Client: The target is a DUF3617 family protein from Agrobacterium: MGYLKTTVAVAAFSLVFVGTFASANEDSILGTWRGKYAESCKAVEDVTTEHFIKIGKNKTIGYEGECDVIRQTKKQGVHELQILCEAEGETVRDTLKIKVFSRDQISINGETYDRCK

The starting antibody Fv, with heavy (HC) and light (LC) chains each numbered sequentially, is: VH: QVQLVQSGAEVKKPGSSVKVSCKASGGSSSGRIFGWVRQAPGQGLEWVGSVVLLFGKANYARKFQGRVTITADKSSNIAYMELTSLRFEDTAVYYCARRLRTPSQSFFSGGGNSTFVWGQGTTVTVSS VL: QSALTQPPSASGSPGQSVTISCTGTYNDPGEGDRFSWYQQHAGKVPKLMIFEDNIRASGVPDRFSGSKSGNTASLTVSGLQAEDEADYYCSSKDENRAVIVFGGGTKLTVL

Co-folded model of the target and the binder:
């Protein structure tokens, strides 16, 4: 009899989790990301590997240089960063297509990257 | 077009030091990688080391660790390689090379279009 | 890789294909070193031909191709031409230590 517990607790539980999820998605691509050939985040920190990208709000930073983020959109769950890069006296426009698999894993143009701290 | 002009030939005694310069012109000072490769007479290519200019990080071949210093001055577009405690086997032509990236592909995929521009070489002769 | 072994010479007639091998002493499967190939004509500075195992550098004809299987990289020159006579060097880059090693070189003769 006293076993019909009680499903009441479930509703309150759901509301708390919704708020948390919303704030996490909007910064999900920011951070330092290592490619599959980078053995460790230590190698990224020490700049002994080429296979990394740092994604900030206004800049991306890689082994080869920095780029300005001119636009970010999201289409069908894919982030598109329009970047403007300067190399060897030339300005290059490019697009990074980013899928988020988890907090700690994305793909960039089809290649898998893992988050570093 | 980026061009690399190296300092002139040097004759050095064993145990001394040499500092070779490489001046880049016609390109951006924000170029990414500046490398040094040597070639002893009648021998193959040998990597000495490189520097990643954006981060000021130099990496060296194990056999030169402790004897070589590679630096770059971004404001003057000059890179340097200093080799100390010279030995007879250090006699070689020393090349600087600068990685260029063409403005074509994903800037950060690691595999985009690349080439090298090479300096003319600097002959270092170690003789007693 | 601490050492890369190349044959000291290779030869072929015009129009033939020649493959030059480059073998390392150790490689982690799938996450190991990346190989490059350089061409050097007598008295000239080296020229990058192939990087990241199989990507042709800018301006390199498509008759030059690279591949990798295990710790062995291969450069294949198809449709051999007289101007392909040169020394060819492989190199490997340890992507986690930023260490580069060159092979001893292969003298390609066009008969």
């Amino acid at each position: 009899m006293g076993y019909l517990k009680t499903t009441v607790a479930v509703a309150a539980f759901s509301l708390v989790f919704v708020g948390t999820f919303a704030s996490a998605n909007e910064d999900s691509i920011l951070g330092t990301w290592r490619g599959k050939y980078a053995e460790s985040c230590k190698a990224v920190e020490d700049v002994t590997t080429e296979h990394f990208i740092k994604i900030g709000k206004n800049k991306t930073i890689g082994y080869e240089g920095e780029c300005d983020v001119i636009r970010q959109t999201k289409k069908q769950g894919v982030h598109e960063l329009q970047i403007l890069c300067e190399a060897e006296g030339e300005t290059v426009r490019d697009t990074l297509k980013i899928k988020v698999f988890s907090r700690d894993q994305i793909s960039i143009n089809g290649e898998t990257y893992d988050r570093c701290k | 077009q980026v061009q690399l002009v190296q300092s002139g030939a040097e004759v050095k005694k064993p145990g001394s030091s040499v500092k070779v310069s490489c001046k880049a012109s016609g390109g951006s000072s924000s170029g990414r990688i500046f490398g040094w490769v040597r070639q002893a007479p009648g021998q193959g290519l040998e990597w000495v080391g490189s520097v990643v200019l954006l981060f000021g990080k130099a990496n060296y071949a194990r056999k030169f660790q402790g004897r070589v210093t590679i630096t770059a001055d971004k404001s003057s577009n000059i890179a340097y390689m200093e080799l100390t405690s010279l030995r007879f086997e250090d006699t070689a032509v020393y090349y600087c090379a600068r990685r260029l990236r063409t403005p074509s592909q994903s800037f950060f995929s690691g595999g985009g279009n690349s080439t090298f521009v090479w300096g003319q070489g600097t002959t270092v002769t170690v003789s007693s | 890789q601490s050492a890369l072994t190349q044959p000291p010479s290779a030869s072929g007639s015009p129009g033939q294909s020649v493959t030059i091998s480059c073998t390392g002493t150790y490689n982690d499967p799938g996450e190991g070193d990346r190989f490059s190939w350089y061409q050097q004509h007598a008295g000239k500075v080296p020229k990058l031909m192939i990087f990241e195992d199989n990507i042709r550098a800018s301006g390199v004809p498509d008759r030059f191709s690279g591949s990798k299987s295990g710790n062995t990289a291969s450069l294949t020159v198809s449709g051999l031409q007289a101007e392909d006579e040169a020394d060819y060097y492989c190199s490997s880059k340890d992507e986690n230590r930023a260490v580069i090693v060159f092979g001893g070189g292969t003298k390609l003769t066009v008969l």

Consultant: All structures and outcomes here are predictions, not measurements, and real binding may differ.

Client: Does the first trial, LC Asp94Gly with Arg97Met, bind more tightly or loosely than the start?

Consultant: More loosely, by prediction, so the start remains the reference, our best design so far. Both original residues only graze target Thr48. Gly94 loses that touch, Met97 merely brushes the surrounding loop, and LC Arg34 stops packing against target Tyr37.

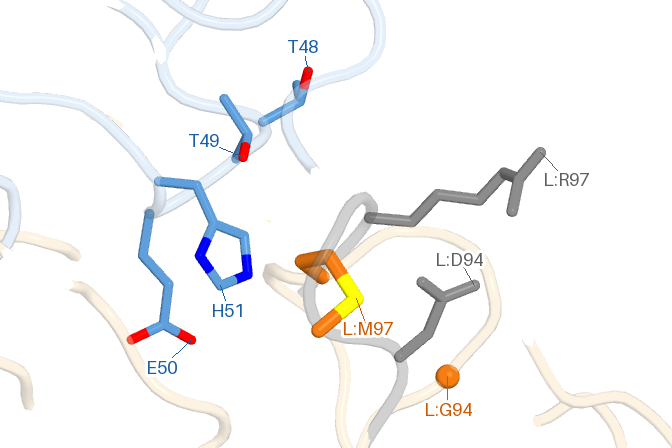
LC Asp94Gly and Arg97Met near target Thr48 to His51, with old side chains gray, new ones orange and target residues blue. These views use one predicted model apiece and draw its polar contacts as dashes; only those that persist from model to model count as bonds in the text.

Client: Is binding worse with HC Arg32Lys, HC Arg99Met and LC Arg97Ser?

Consultant: Yes, it is predicted to be worse. Lys32 meets target Glu64, but Met99 forfeits salt bridges to target Glu50 and Glu64, and the pose shifts. Losing that charge pairing is a plausible cause.

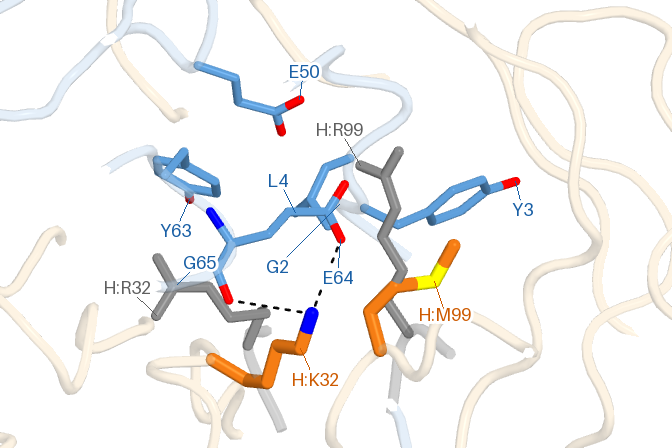
HC Arg32Lys and Arg99Met with target Tyr3, Glu50 and Glu64.

Client: Do HC Phe107Trp and LC Gly30Ser hurt or help?

Consultant: Neither, in the model. Trp107 keeps phenylalanine's contacts with target Cys67, Cys85 and Ala87, suggesting room for a larger ring. Ser30 makes no lasting contact.

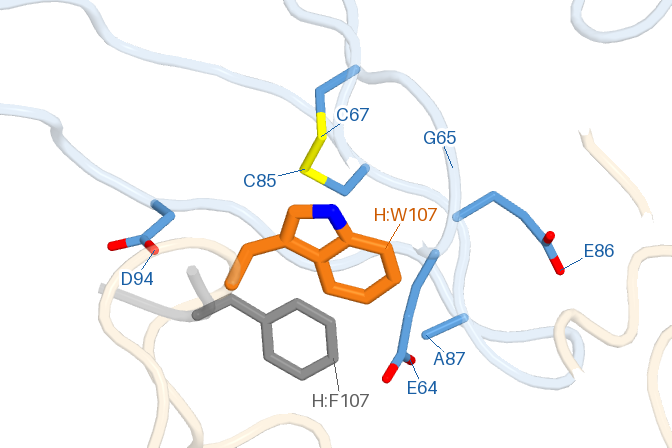
HC Phe107Trp with target Cys67, Cys85 and Ala87.

Client: Do HC Gly31Ser, HC Phe107Pro and LC Asn96Ser reduce binding?

Consultant: No, predicted binding holds. Pro107 still covers both target cysteines, so an aromatic ring seems unnecessary there. Ser96 gives up hydrogen bonds to target Glu39 and Thr48, and Ser31 has no steady partner.

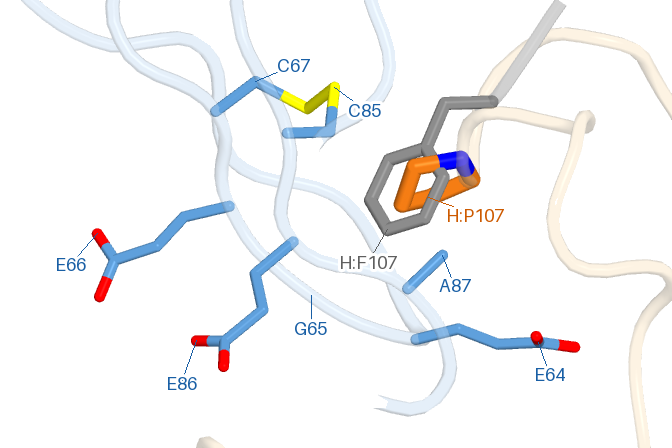
HC Phe107Pro with target Cys67 and Cys85.

Client: Are HC Gly56Asp, HC Phe108Tyr and LC Asp33Phe likely to make the binder stickier?

Consultant: Yes, it is expected to be stickier, and all three enter the reference. Only Tyr108 touches the target, keeping Ile53 and trading its other partners for Leu96, Asn109 and Tyr113. Removing LC Asp33's charge might also suit this acidic surface; the contributions cannot be separated.

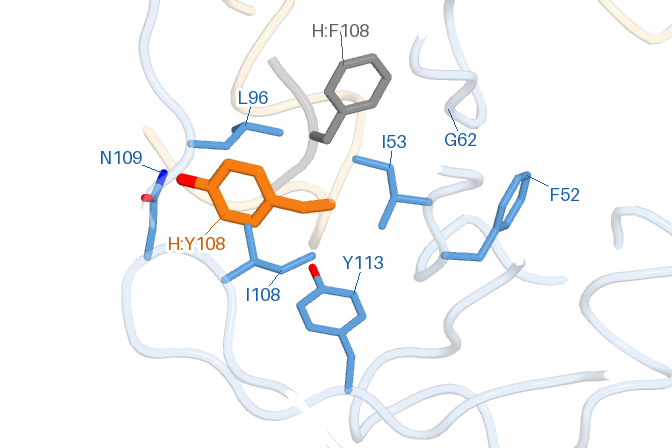
HC Phe108Tyr with target Ile53, Leu96, Asn109 and Tyr113.

Client: Against that reference, is HC Pro103Lys with LC Ala98Pro tighter or looser?

Consultant: Neither; computed affinity is about the same. Pro98 spreads over target Thr48, Thr49, Glu50 and Tyr63, while Lys103 abandons target Cys85, Ala87 and Val92. Gain and loss may cancel.

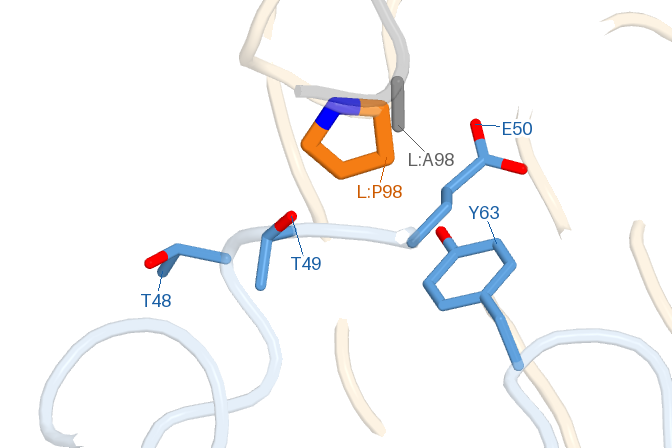
LC Ala98Pro with target Thr48, Thr49, Glu50 and Tyr63.

Client: Is the variant with HC Val52Tyr, HC Ser104Leu and LC Glu95Lys a worse binder?

Consultant: Yes, far worse in the prediction. Tyr52 adds hydrogen bonds to the target backbone, but HC Phe55 loses target Tyr63, perhaps through crowding. Leu104 leaves target Asp94. Lys95 removes a like-charge encounter with target Glu50, yet HC Arg101's salt bridge to that glutamate disappears.

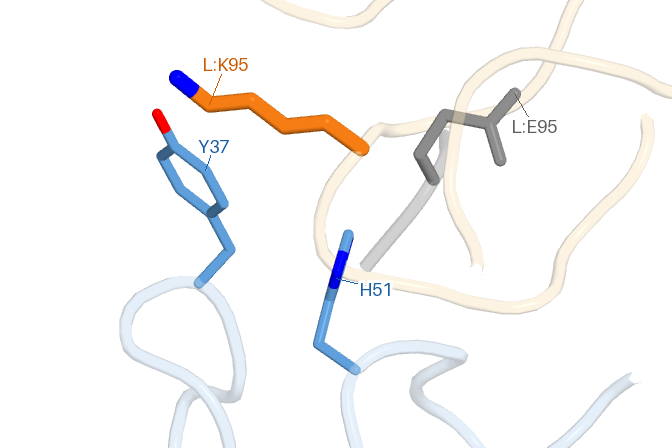
LC Glu95Lys with target Tyr37 and His51.

Client: Say whether HC Arg32Gln and Phe107Pro, with LC Glu95Ile and Ala98Pro, hurt or help.

Consultant: They help predicted binding, and all four join the reference. In a shifted pose, Ile95 lies against target Tyr37 and no longer puts negative charge beside target Glu50. Pro98 and Pro107 pack much as before, and Gln32 has no steady contact. Both prolines appeared in neutral trials, so the gain may come from the other substitutions or the combination.

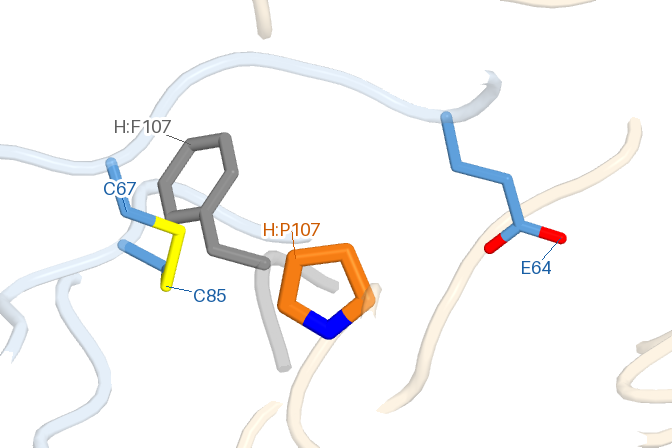
HC Phe107Pro with target Glu64, Cys67 and Cys85.

Client: Do HC Leu54Phe, Phe55Leu and Pro103Gly reduce binding?

Consultant: Yes, modelled binding falls. Phe55 spans target Val47, Phe52, Ile61, Gly62 and Tyr63, whereas leucine reaches only Tyr63, probably underfilling this hydrophobic patch. Phe54 picks up target Ile61, and position 103 stays marginal.

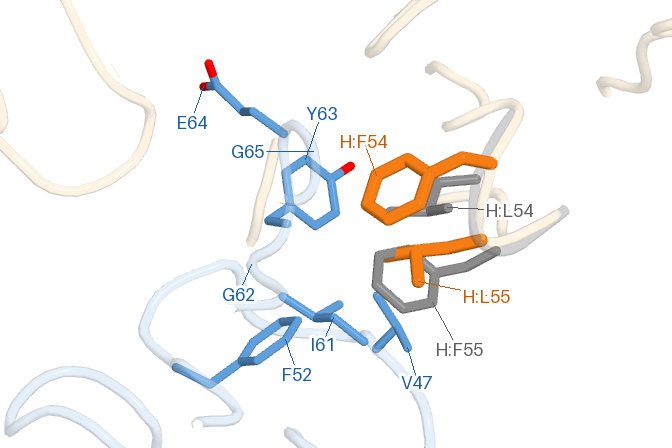
HC Leu54Phe and Phe55Leu with target Val47, Phe52, Ile61 and Tyr63.

Client: Should HC Ser50Gly, HC Tyr108Trp and LC Arg97Leu make it stickier?

Consultant: No, expected binding is about unchanged. Trp108 rests on target Ile53 and Leu96 without tyrosine's hydrogen bonds; new ones from HC Arg101 to target Glu86 and Glu88 may compensate. The other two positions hardly engage.

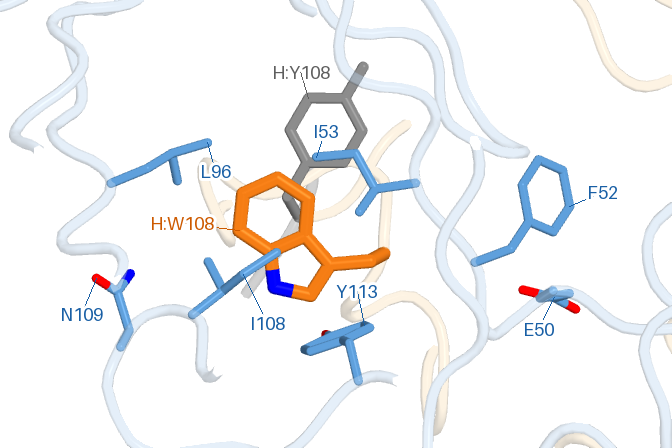
HC Tyr108Trp with target Ile53 and Leu96.

Client: Is HC Ser29Thr with Lys57Trp tighter or looser than the reference?

Consultant: Much looser, the model predicts. Lys57 touches target Val47, but tryptophan also takes target Phe52 and Tyr63. The pose shifts and HC Phe55 loses Val47 and Phe52, suggesting two rings competing for one patch. Thr29 stays out of contact.

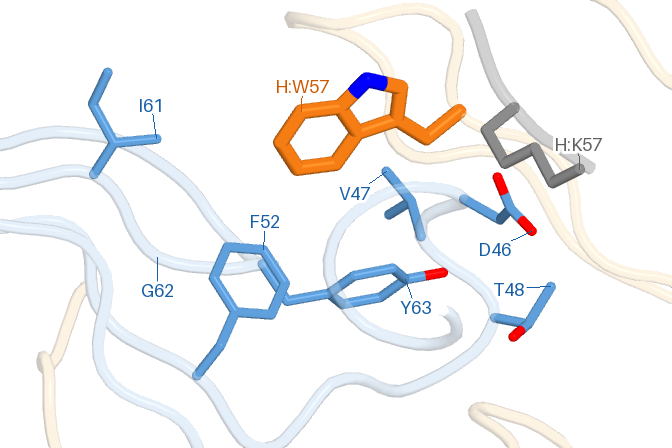
HC Lys57Trp with target Val47, Phe52 and Tyr63.

Client: Is binding worse with LC Phe33Met, Ile95Tyr and Arg97Asp?

Consultant: Yes, computed binding is far worse. Phe33 sits against target Tyr37 in the reference, and methionine does not. Tyr95 adds packing with target His51, but LC Asp28 loses its hydrogen bond to target Tyr37, and LC Pro98 slips off target Thr49 and Glu50. Asp97's negative charge may add a penalty.

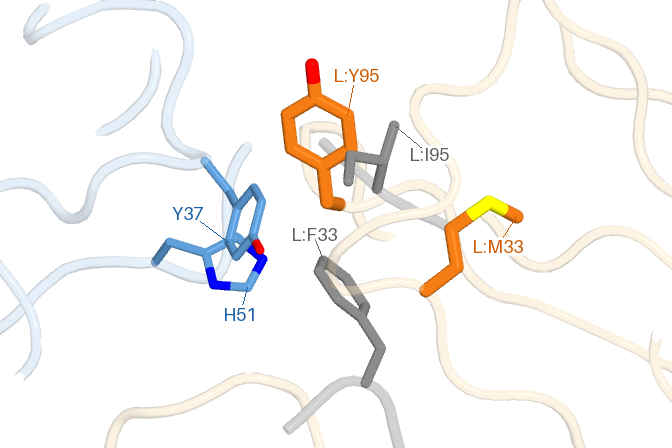
LC Phe33Met and Ile95Tyr with target Tyr37 and His51.

Client: Do HC Phe55Ile, Arg101Phe and Asn113Tyr, with LC Pro98Tyr, hurt or help?

Consultant: They hurt predicted binding greatly. Phe55 and Pro98 both pack broadly in the reference, and Arg101 lies against target Glu64. The variant cannot be placed reliably on the target, so there are no new contacts to explain the drop.

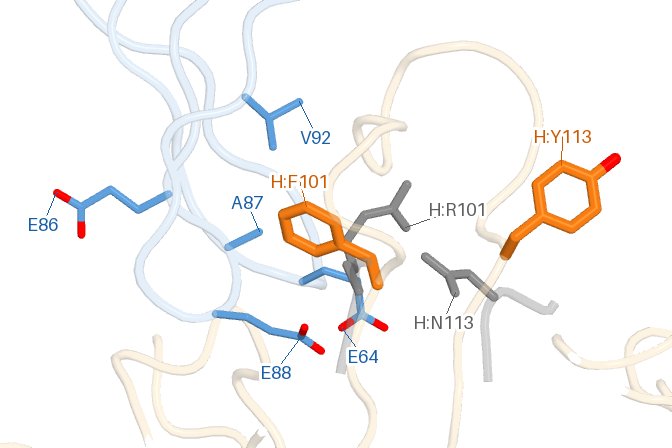
HC Arg101Phe and Asn113Tyr with target Glu64, Glu86 and Glu88.

Client: Do HC Arg101Gln, Ser104Trp and Gly111Arg reduce binding?

Consultant: Yes, in the model. Gln101 only skims target Glu64, where arginine packed, and neither Trp104 nor Arg111 finds a partner. Positive charge probably needs the right placement to count.

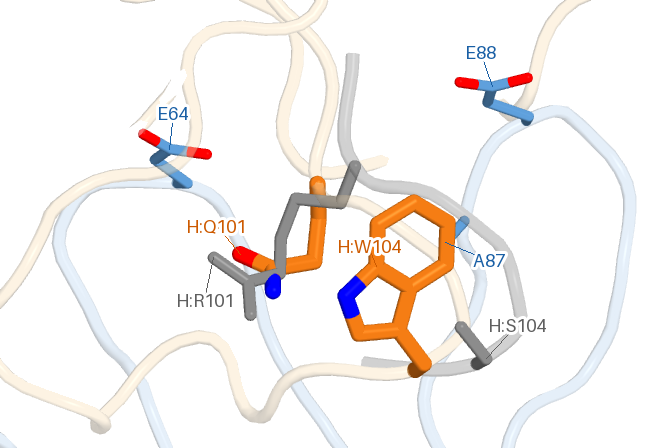
HC Arg101Gln and Ser104Trp with target Glu64, Ala87 and Glu88.

Client: Are HC Leu54Tyr, HC Arg101Trp and LC Phe33Leu likely to make it stickier?

Consultant: No, it is predicted to be less sticky. The pose shifts, Trp101 leaves target Glu64 for Cys67, Cys85 and Ala87, and Leu33 loses target Tyr37. Tyr54's added contact with target Ile61 apparently cannot compensate.

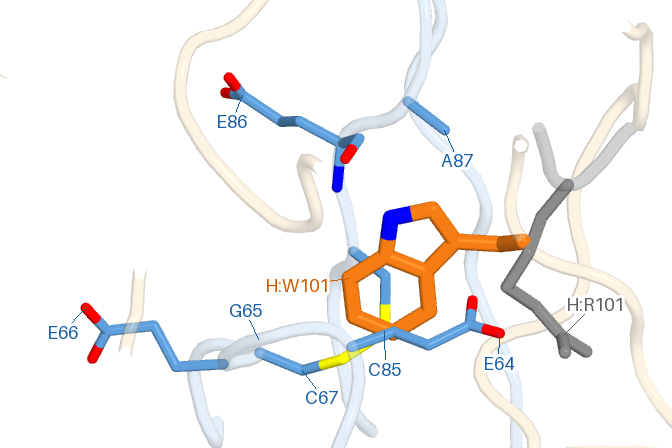
HC Arg101Trp with target Glu64, Cys67, Cys85 and Ala87.

Client: Is binding tighter or looser with HC Leu54Phe, HC Gln105Asn and LC Pro98Ile?

Consultant: Neither; modelled affinity roughly matches the reference. Ile98 keeps proline's partners, Phe54 adds target Ile61, and Asn105 grazes target Val92. Since Leu54Phe is tolerated here, Phe55Leu looks a likelier cause of the loss when those two appeared together.

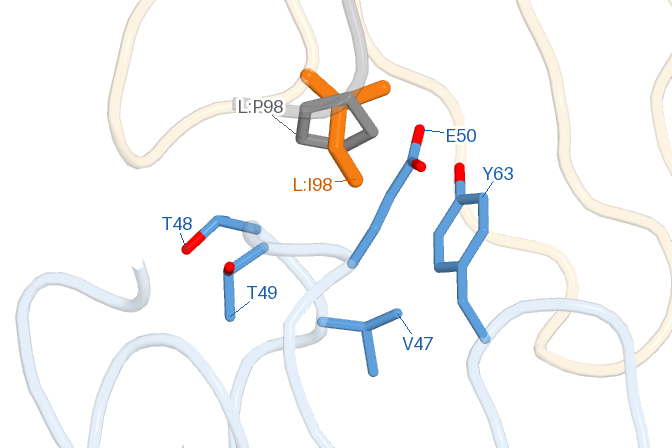
LC Pro98Ile with target Thr48, Thr49, Glu50 and Tyr63.

Client: Is HC Gly31Ser with Ser104Gly worse than the reference?

Consultant: No, it is predicted to be better, and both are kept. Ser31 hydrogen-bonds to the backbone of target Glu64, which glycine only brushed. Position 104, previously unengaged, makes a backbone hydrogen bond to target Glu90, perhaps through glycine's flexibility. Gly31Ser also appeared in a neutral trial, so context may matter.

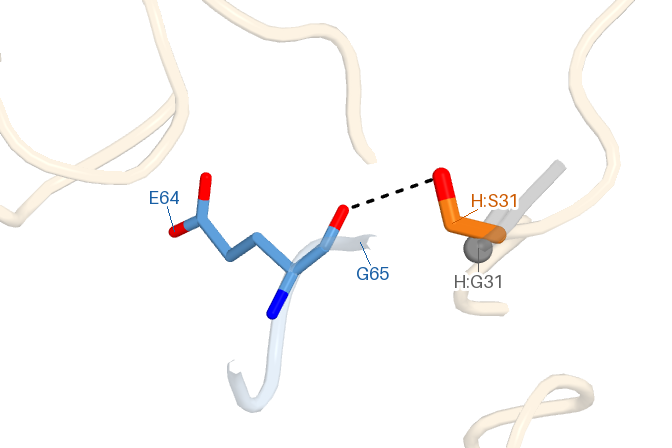
HC Gly31Ser with target Glu64 and Gly65.

Client: Which design is best overall?

Consultant: That one, predicted to bind far better than the start. It carries HC Gly31Ser, Arg32Gln, Gly56Asp, Ser104Gly, Phe107Pro and Phe108Tyr, plus LC Asp33Phe, Glu95Ile and Ala98Pro: VH: QVQLVQSGAEVKKPGSSVKVSCKASGGSSSSQIFGWVRQAPGQGLEWVGSVVLLFDKANYARKFQGRVTITADKSSNIAYMELTSLRFEDTAVYYCARRLRTPGQSPYSGGGNSTFVWGQGTTVTVSS VL: QSALTQPPSASGSPGQSVTISCTGTYNDPGEGFRFSWYQQHAGKVPKLMIFEDNIRASGVPDRFSGSKSGNTASLTVSGLQAEDEADYYCSSKDINRPVIVFGGGTKLTVL

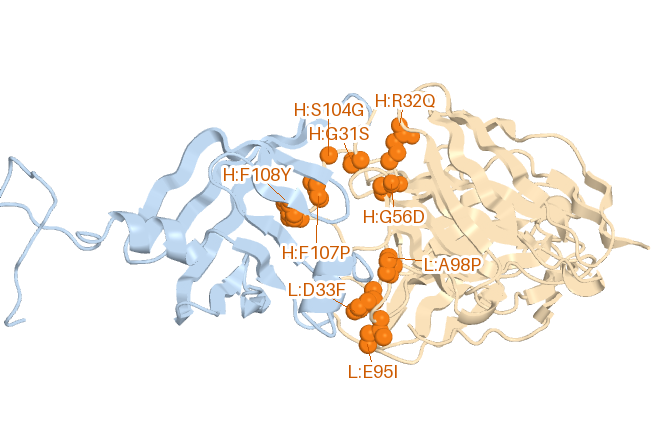
The final complex, with the target pale blue, the binder pale orange and side chains differing from the start as orange spheres.

Client: What does this target want from a binder?

Consultant: Substitutions came in groups, so individual roles are inferred. The predictions favor phenylalanine at HC 55 against target Val47, Phe52 and Tyr63, and an aromatic at HC 108 against target Ile53. HC 107 can cover the target cysteines with proline or an aromatic ring. They favor keeping HC Arg98, Arg99 and Arg101 facing target Glu88, Glu50 and Glu64, with small residues at HC 31 and 104 making hydrogen bonds. LC Phe33 and Ile95 suit target Tyr37, and proline or isoleucine at LC 98 suits the target's Thr48 loop.

They disfavor shrinking HC Phe55 or LC Phe33, placing bulky rings at HC 52 or 57, removing the charge at HC 99 or 101, and putting acidic residues near target Glu50. Extra contacts seem to bring little when they displace a well-seated neighbor.